# Fitting a minibinder to a CarD-like protein

The binder covers an exposed strand edge, the loops beside it and a short helical turn on its target, a CarD-like/TRCF RNAP-interacting domain-containing protein from Bacillota. All structures and outcomes here come from computation, not measurement.

Target sequence: MFRKGEYVIYGNNGICCIEEIGVPRDTPLGDSGKEYYTLAPVFSSGKIYAPLDTKVFMRPILTKAEAEELILQIPEIRAEEVIGQDVRALGEKYKGCLDTHRCEDLVRLIKTVYRKEKRLEENGKKLAKTEREYSKLAKELLHREFSMALEVPYDEVENYITEKVAALQK

Starting 68-residue binder: MKKYKYRLIEAFKNKKGYEGYVEVKSDDLDDLLDQLYDLLIKNVGEDAEGEILETIAEVREYFEEKEQ

Structure prediction before any mutation:
Amino acid sequence: MFRKGEYVIYGNNGICCIEEIGVPRDTPLGDSGKEYYTLAPVFSSGKIYAPLDTKVFMRPILTKAEAEELILQIPEIRAEEVIGQDVRALGEKYKGCLDTHRCEDLVRLIKTVYRKEKRLEENGKKLAKTEREYSKLAKELLHREFSMALEVPYDEVENYITEKVAALQK
Amino acid sequence: MKKYKYRLIEAFKNKKGYEGYVEVKSDDLDDLLDQLYDLLIKNVGEDAEGEILETIAEVREYFEEKEQ
Repeated sequence: MFRKGEYVIYGNNGICCIEEIGVPRDTPLGDSGKEYYTLAPVFSSGKIYAPLDTKVFMRPILTKAEAEELILQIPEIRAEEVIGQDVRALGEKYKGCLDTHRCEDLVRLIKTVYRKEKRLEENGKKLAKTEREYSKLAKELLHREFSMALEVPYDEVENYITEKVAALQK
Repeated sequence: MKKYKYRLIEAFKNKKGYEGYVEVKSDDLDDLLDQLYDLLIKNVGEDAEGEILETIAEVREYFEEKEQ
């Protein structure tokens, strides 16, 4: 059970704040007496009323300690296999990484696209537009959550991660 | 005090397992519909885009009829 004021990942809506828990007021939803989470997406607009027993994926955002621990594990997160894989097959893997709603899998997607990009550069080629878009989305989701968890400005998150990972390799 | 307010309570309950309800507010109808589209894609799924666009058109018509 989540609490009022808590930040959660809610399905494909990203980070949402739980503004209220209970029977919605001033709406027909409240007529049944059924209780809802009133969710406000942090990085977009609108409100979502989710049943307390929702089947949609829902988790708290990472704590600071959890985010720091994940950063330490980044070198050990293995990219997906890219050799012998066409864009469709890799697209399925990218979607799979997004569908778990876990930061580890976002890192896996990012590393996979990076690995493929480096191989394409060896032959003077570029990533497909869709692959750049998947990586951009994964980075956005990761950096937004890390920004909130670490209390670091969004624009500084990438450097923060890079510096921490570089320190591990020395 | 937004000019347009819309609550979508049941439109997709029986499709793609959507079980929530959304609320959008804006001073501009096109912005309201953009907010609604974004929420529906995220909660119902991209593979339902055709039904989502039909819903957007219905909501637009609703407000345009109210404005005369």

Initially, the binder's second strand pairs with the target's through K47 and Y49. Its first strand reaches target D26 to P28, and its first helix meets target N12, N13, S45 and I48. Each step edits the binder and is compared with the current lead, the best design so far.

## The first helix and its neighbouring strand

Is Q35E with K42V bad news for binding? Yes, predicted binding suffers badly. In the lead, helix residue Q35 rests against target S45, and K42 lies along target N12 and N13. The variant has no reliable pose, perhaps because valine is too short and nonpolar for those asparagines, though the added charge at 35 could also matter.

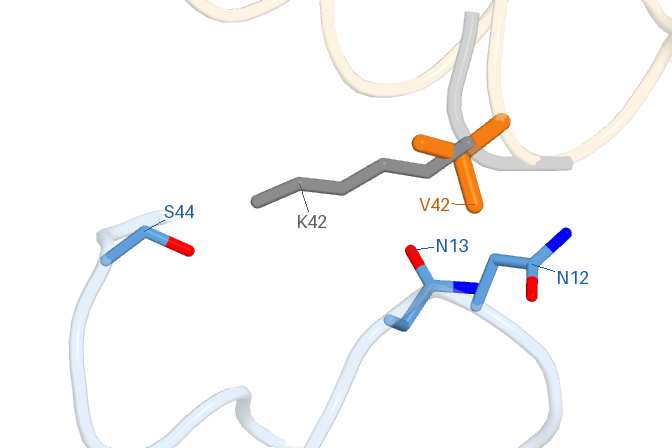
K42V near target N12, N13 and S44, with the old side chain gray, the new one orange and target residues blue. Each close-up shows one of several predicted models, with close polar atoms joined by dashes; the text follows the consensus of the predictions, so the two can differ.

Do E19W and K42N weaken or strengthen the grip? They greatly weaken the modelled grip, leaving the pose uncertain. E19, on the second strand, only grazes target P51, and tryptophan adds considerable bulk there. Asparagine keeps position 42 polar, but may lack lysine's reach.

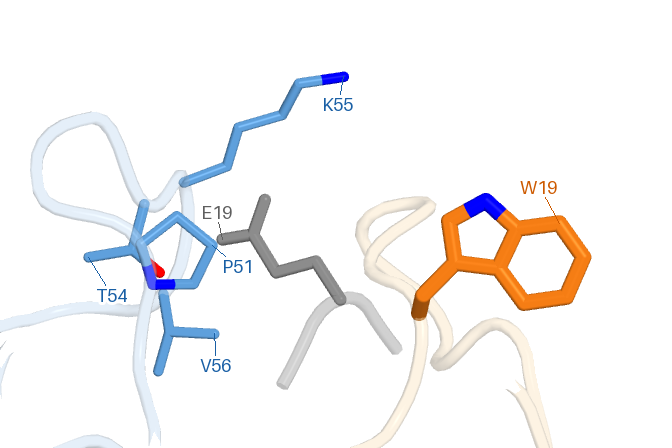
E19W near target P51, K55 and V56, overlaid on the earlier pose.

Are E19Q and N43Y likely to hurt the interaction? Yes, severely, according to the prediction, which finds no dependable placement. Glutamine removes a charge near target P51, while tyrosine replaces the small helix amide that hydrogen-bonds to target N13. The latter seems more disruptive, but neither edit is isolated.

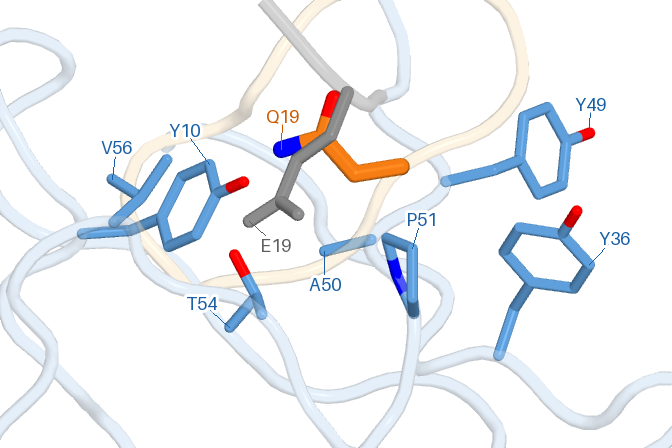
E19Q near target Y49, P51 and V56, overlaid on the earlier pose.

Is the Q35D, K42Y variant a weaker or stronger partner? Far weaker, it is predicted, with no settled binding mode. Aspartate shortens and charges the side chain facing target S45. Tyrosine's rigid ring may follow target N12 and N13 less readily than flexible lysine.

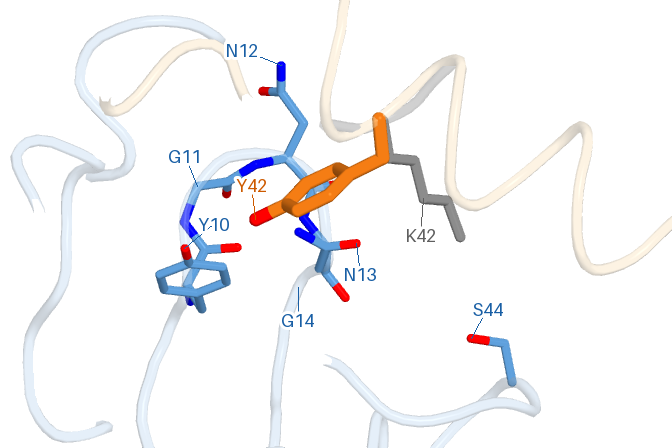
K42Y near target N12, N13 and S44, overlaid on the earlier pose.

Do Y21M and K42Y spell trouble? Yes, computed binding falls steeply and the pose becomes unreliable. Binder Y21 nestles against target L29, Y36 and Y49, and its backbone hydrogen-bonds to Y49. Methionine is hydrophobic but lacks that flat face, although K42Y again clouds the blame.

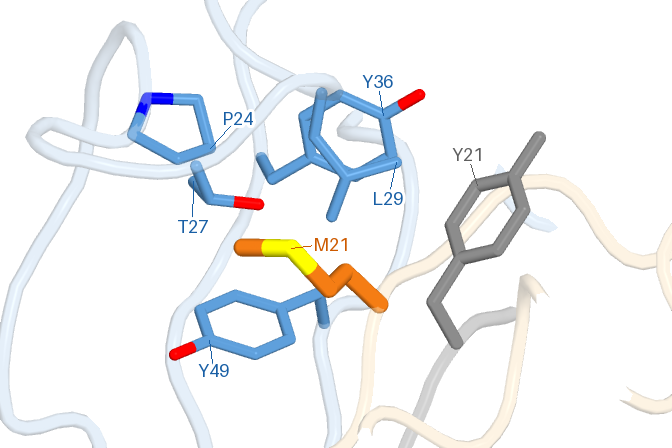
Y21M near target L29, Y36 and Y49, overlaid on the earlier pose.

## Along the strand edge and nearby loops

Do V22I and E23T loosen or tighten the hold? They loosen the predicted hold drastically, leaving no trustworthy pose. V22 merely brushes target K47 and I48, while E23 bonds to K47 backbone to backbone. Both replacements suit strands, so the cause may be side-chain fit.

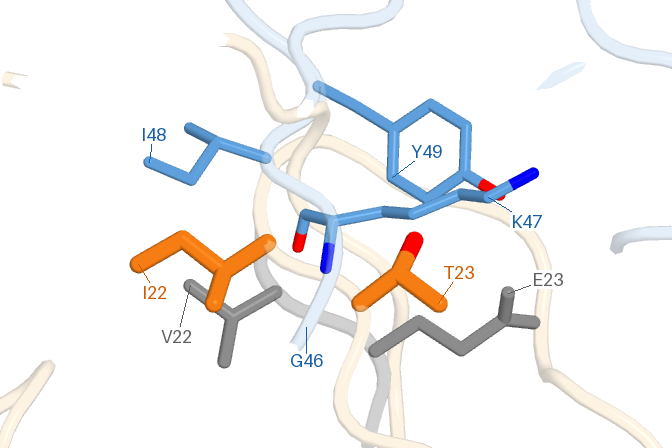
V22I and E23T near target K47, I48 and Y49, overlaid on the earlier pose.

Would I9L with N43Y harm the interaction? Yes, the expected harm is large, and the binder finds no firm position. Leucine reshapes the first strand's contact with target P28. Tyrosine again replaces the amide bonded to target N13, making N43Y a recurring suspect.

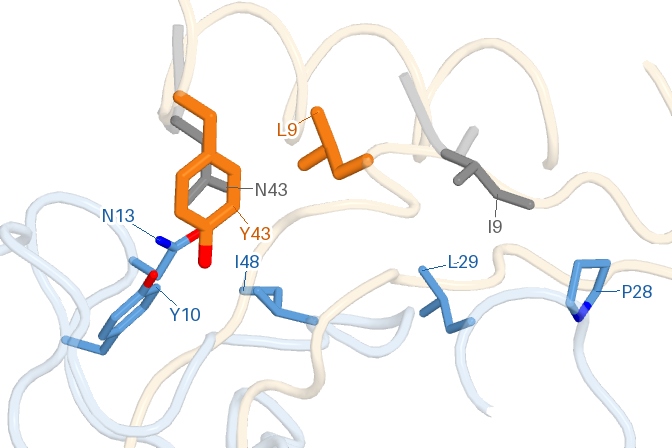
I9L and N43Y near target P28, L29 and N13, overlaid on the earlier pose.

Do V24L and K42R make a weaker or stronger partner? Much weaker, in the prediction. R42 forms hydrogen bonds with target N12 and N13, and strand residue L24 skims target S45 and G46. However, binder L39 loses its contact with target I48, which the new bonds may not repay.

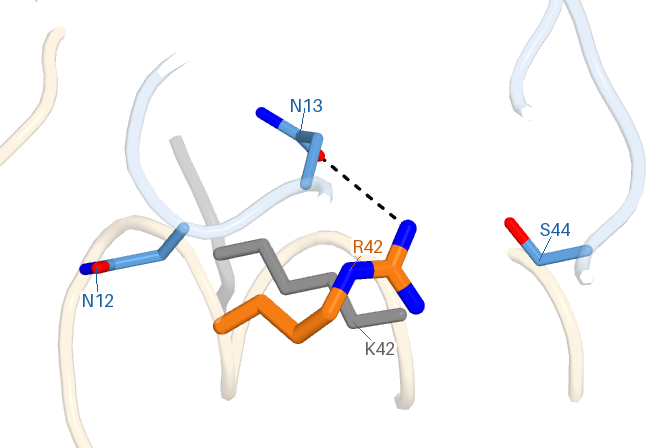
K42R near target N12, N13 and S44.

Is R7Q with D47E bad news? No, good news: predicted binding rises. R7 touches target T27 and hydrogen-bonds to the backbone of target D26, whereas Q7 both touches and bonds to T27, plausibly a good match for its shorter amide. Binder loop position 47 makes no lasting contact either way. Both edits enter the lead.

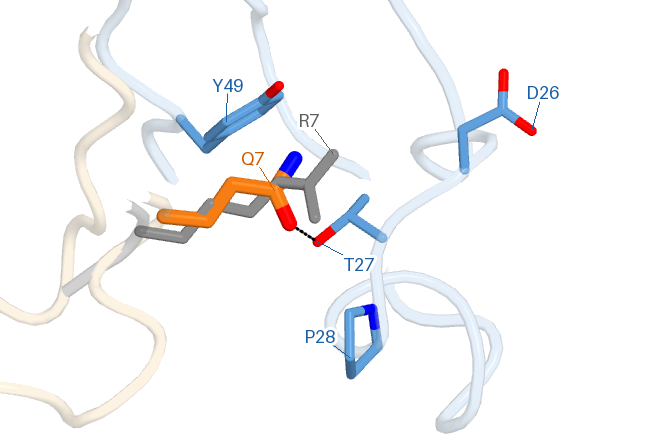
R7Q near target D26, T27 and P28.

Do Y18F and E23F weaken or strengthen the grip? Neither, the modelled grip is essentially unchanged. On the second strand, F18 reaches target P51 and V56, where Y18 had no steady contact. F23 keeps the backbone bond to target K47 and leans on Y49, replacing the lead's hydrogen bond to it. Binder Q7 loses target T27, so gains and losses may cancel. The lead stays.

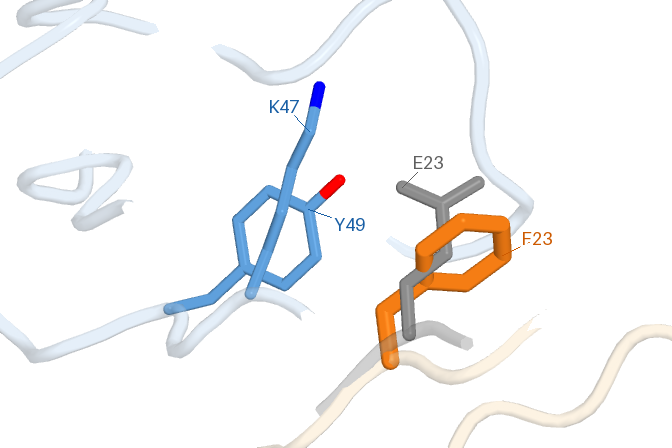
E23F near target K47 and Y49.

## Around the target's helical turn

Are I9S and K42Y likely to hurt? Yes, predicted binding drops sharply, without a credible pose. The lead's I9 covers target P28 and L29, a nonpolar surface that small, polar serine should suit poorly. K42Y also replaces the lysine beside target N12 and N13 once more.

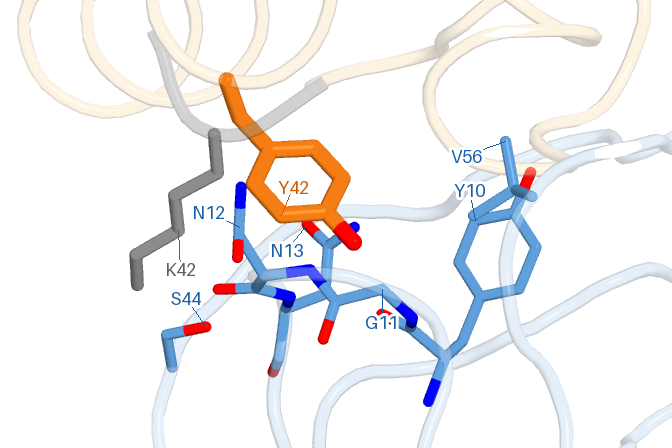
K42Y near target N12, N13 and V56, overlaid on the earlier pose.

Is the Q7M, Y21E variant a weaker or stronger partner? Far weaker, by computation, and its placement is unresolved. Methionine cannot reproduce glutamine's hydrogen bond to target T27. Glutamate swaps a ring for a charge against target L29, Y36 and Y49, probably a costly mismatch.

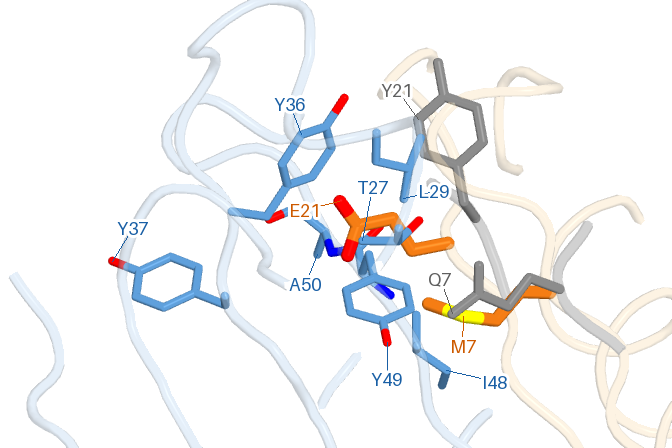
Q7M and Y21E near target T27, L29, Y36 and Y49, overlaid on the earlier pose.

Does binding suffer with Q7M and K25E? No, it is predicted to improve. M7 gives up the hydrogen bond to target T27 but spreads across T27, L29 and Y49, a largely nonpolar patch. Strand position 25 has no steady contact before or after. Both edits are kept, and the result points to Y21E as the previous step's problem.

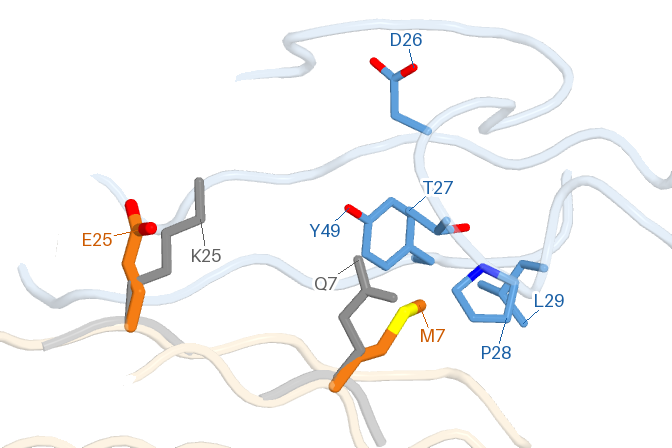
Q7M and K25E with target T27, L29 and Y49.

## Both faces of the target strand

Do Y21D and L39W slacken or firm up the grip? They slacken the computed grip greatly, and no convincing pose remains. Aspartate removes the ring from target L29, Y36 and Y49. Tryptophan may overfill the space where helix residue L39 meets target G46 and I48.

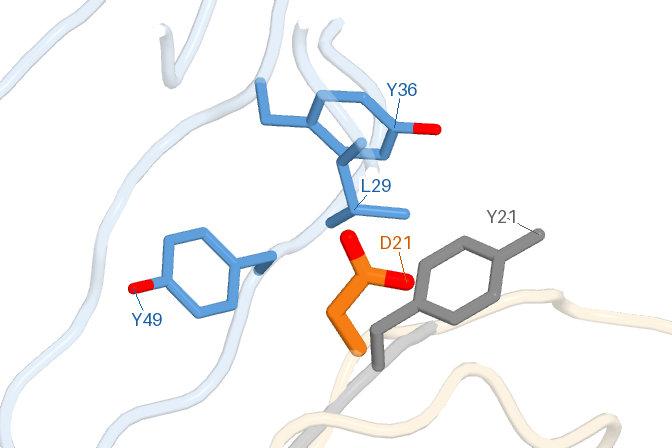
Y21D near target L29, Y36 and Y49, overlaid on the earlier pose.

Will E23R and L39I hurt the interaction? No, it is predicted to stay about the same. Despite reversing the charge, R23 preserves E23's contacts with target K47 and Y49, and I39 still meets target G46 and I48. Binder M7 slips off the target while I9 picks up target T27. Neither edit is kept.

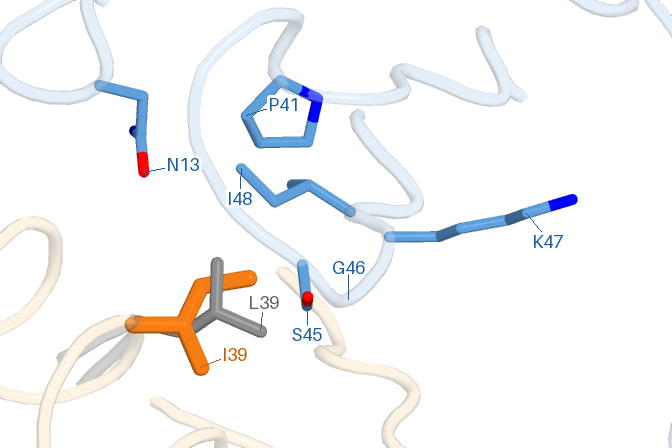
L39I near target P41, G46 and I48.

Do E23T and L39K give a weaker or stronger partner? A far weaker one is predicted, with the pose in doubt. Threonine may be too short to match E23's contact with target Y49, and lysine brings a charge to the hydrophobic contact with target I48.

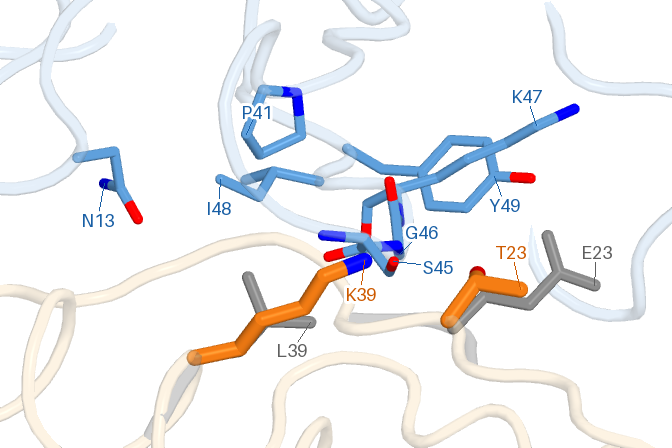
E23T and L39K near target K47, I48 and Y49, overlaid on the earlier pose.

Is Y21F with Q35F bad news? Yes, modelled binding suffers heavily, and the binder cannot be placed reliably. F21 retains a ring for target L29, Y36 and Y49 but lacks the hydroxyl, while F35 sets nonpolar bulk against target S45. Either could be responsible.

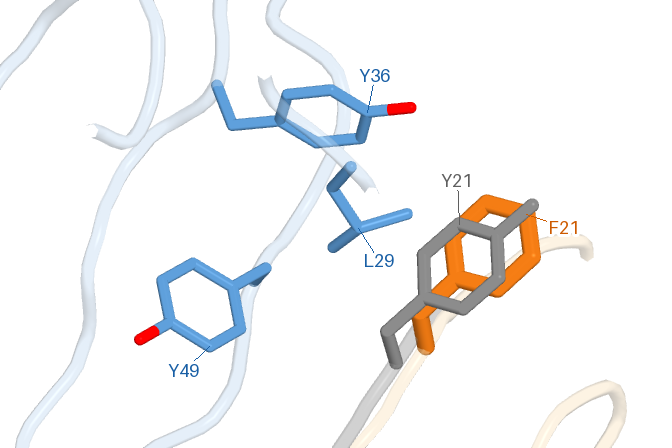
Y21F near target L29, Y36 and Y49.

Do E23I and D38I weaken or strengthen the hold? They weaken the predicted hold considerably. I23 keeps the backbone bond to target K47 and touches K47, I48 and Y49, but loses the hydrogen bond to Y49, which binder M7 also leaves. Helix position 38 stops grazing target S44. Since F23 was tolerated without that bond, branching close to the backbone may matter more.

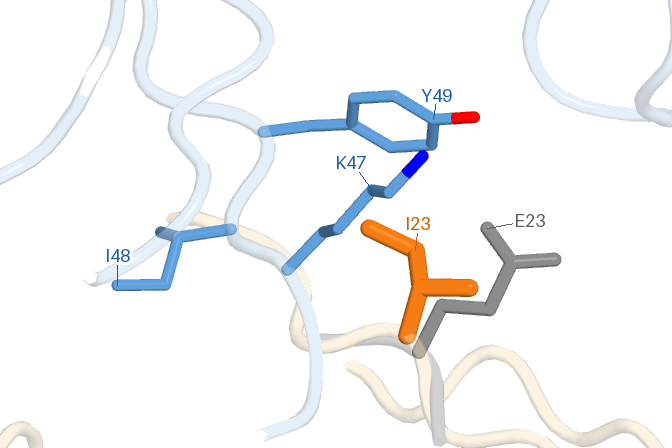
E23I near target K47, I48 and Y49.

Are Y18E and I56V likely to hurt? No, they are predicted to help. E18 lies against target K55 and V56, as Y18 does in the lead, and its negative charge may complement the lysine. Position 56, in the binder's second helix, makes no steady contact. Binder M7 loses its contacts while I9 gains target T27, so the contacts alone do not explain the improvement. Both edits are kept.

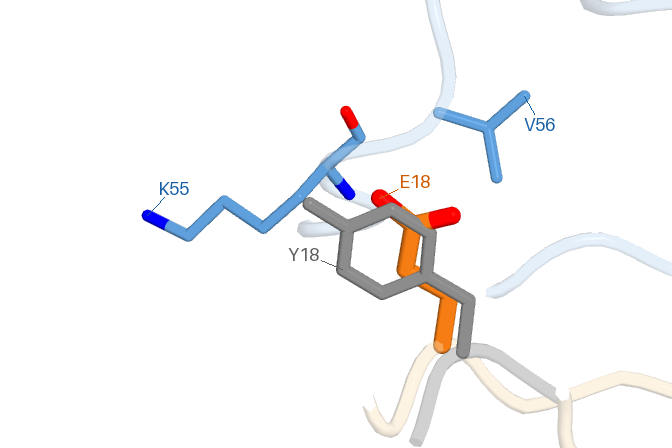
Y18E near target K55 and V56.

## What the target wants

This last lead is the best overall, with a confidently modelled interface and far better predicted binding than the start. It carries R7M, Y18E, K25E, D47E and I56V.

Final sequence: MKKYKYMLIEAFKNKKGEEGYVEVESDDLDDLLDQLYDLLIKNVGEEAEGEILETVAEVREYFEEKEQ

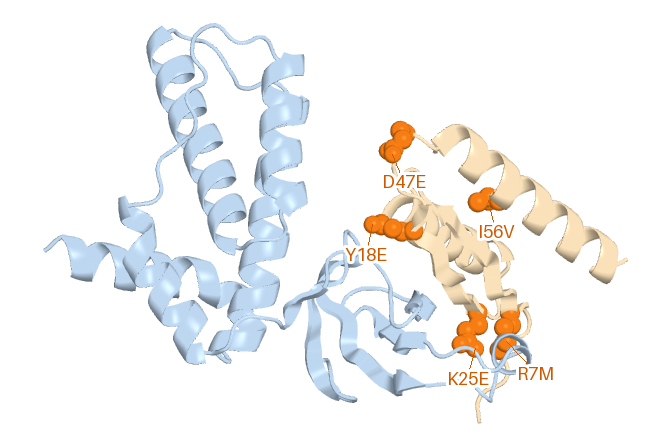
The final complex, with the target pale blue, the binder pale orange and side chains that differ from the start as orange spheres.

Because edits came in pairs, single-position preferences are inferences. The predictions favor backbone pairing with target K47 and Y49, tyrosine at binder 21 against target L29, Y36 and Y49, and glutamate, arginine or phenylalanine at 23. On the helix, they favor leucine or isoleucine at 39 over target I48, with polar Q35, K42 and N43 facing target S45, N12 and N13.

At the margins, they favor isoleucine at 9 near target T27 and glutamate at 18 beside target K55. Methionine at 7 accompanies a gain but has no steady contact in the final design. The predictions argue against replacing Y21, K42 or N43, against threonine or isoleucine at 23, and against charge or large rings at 35 and 39.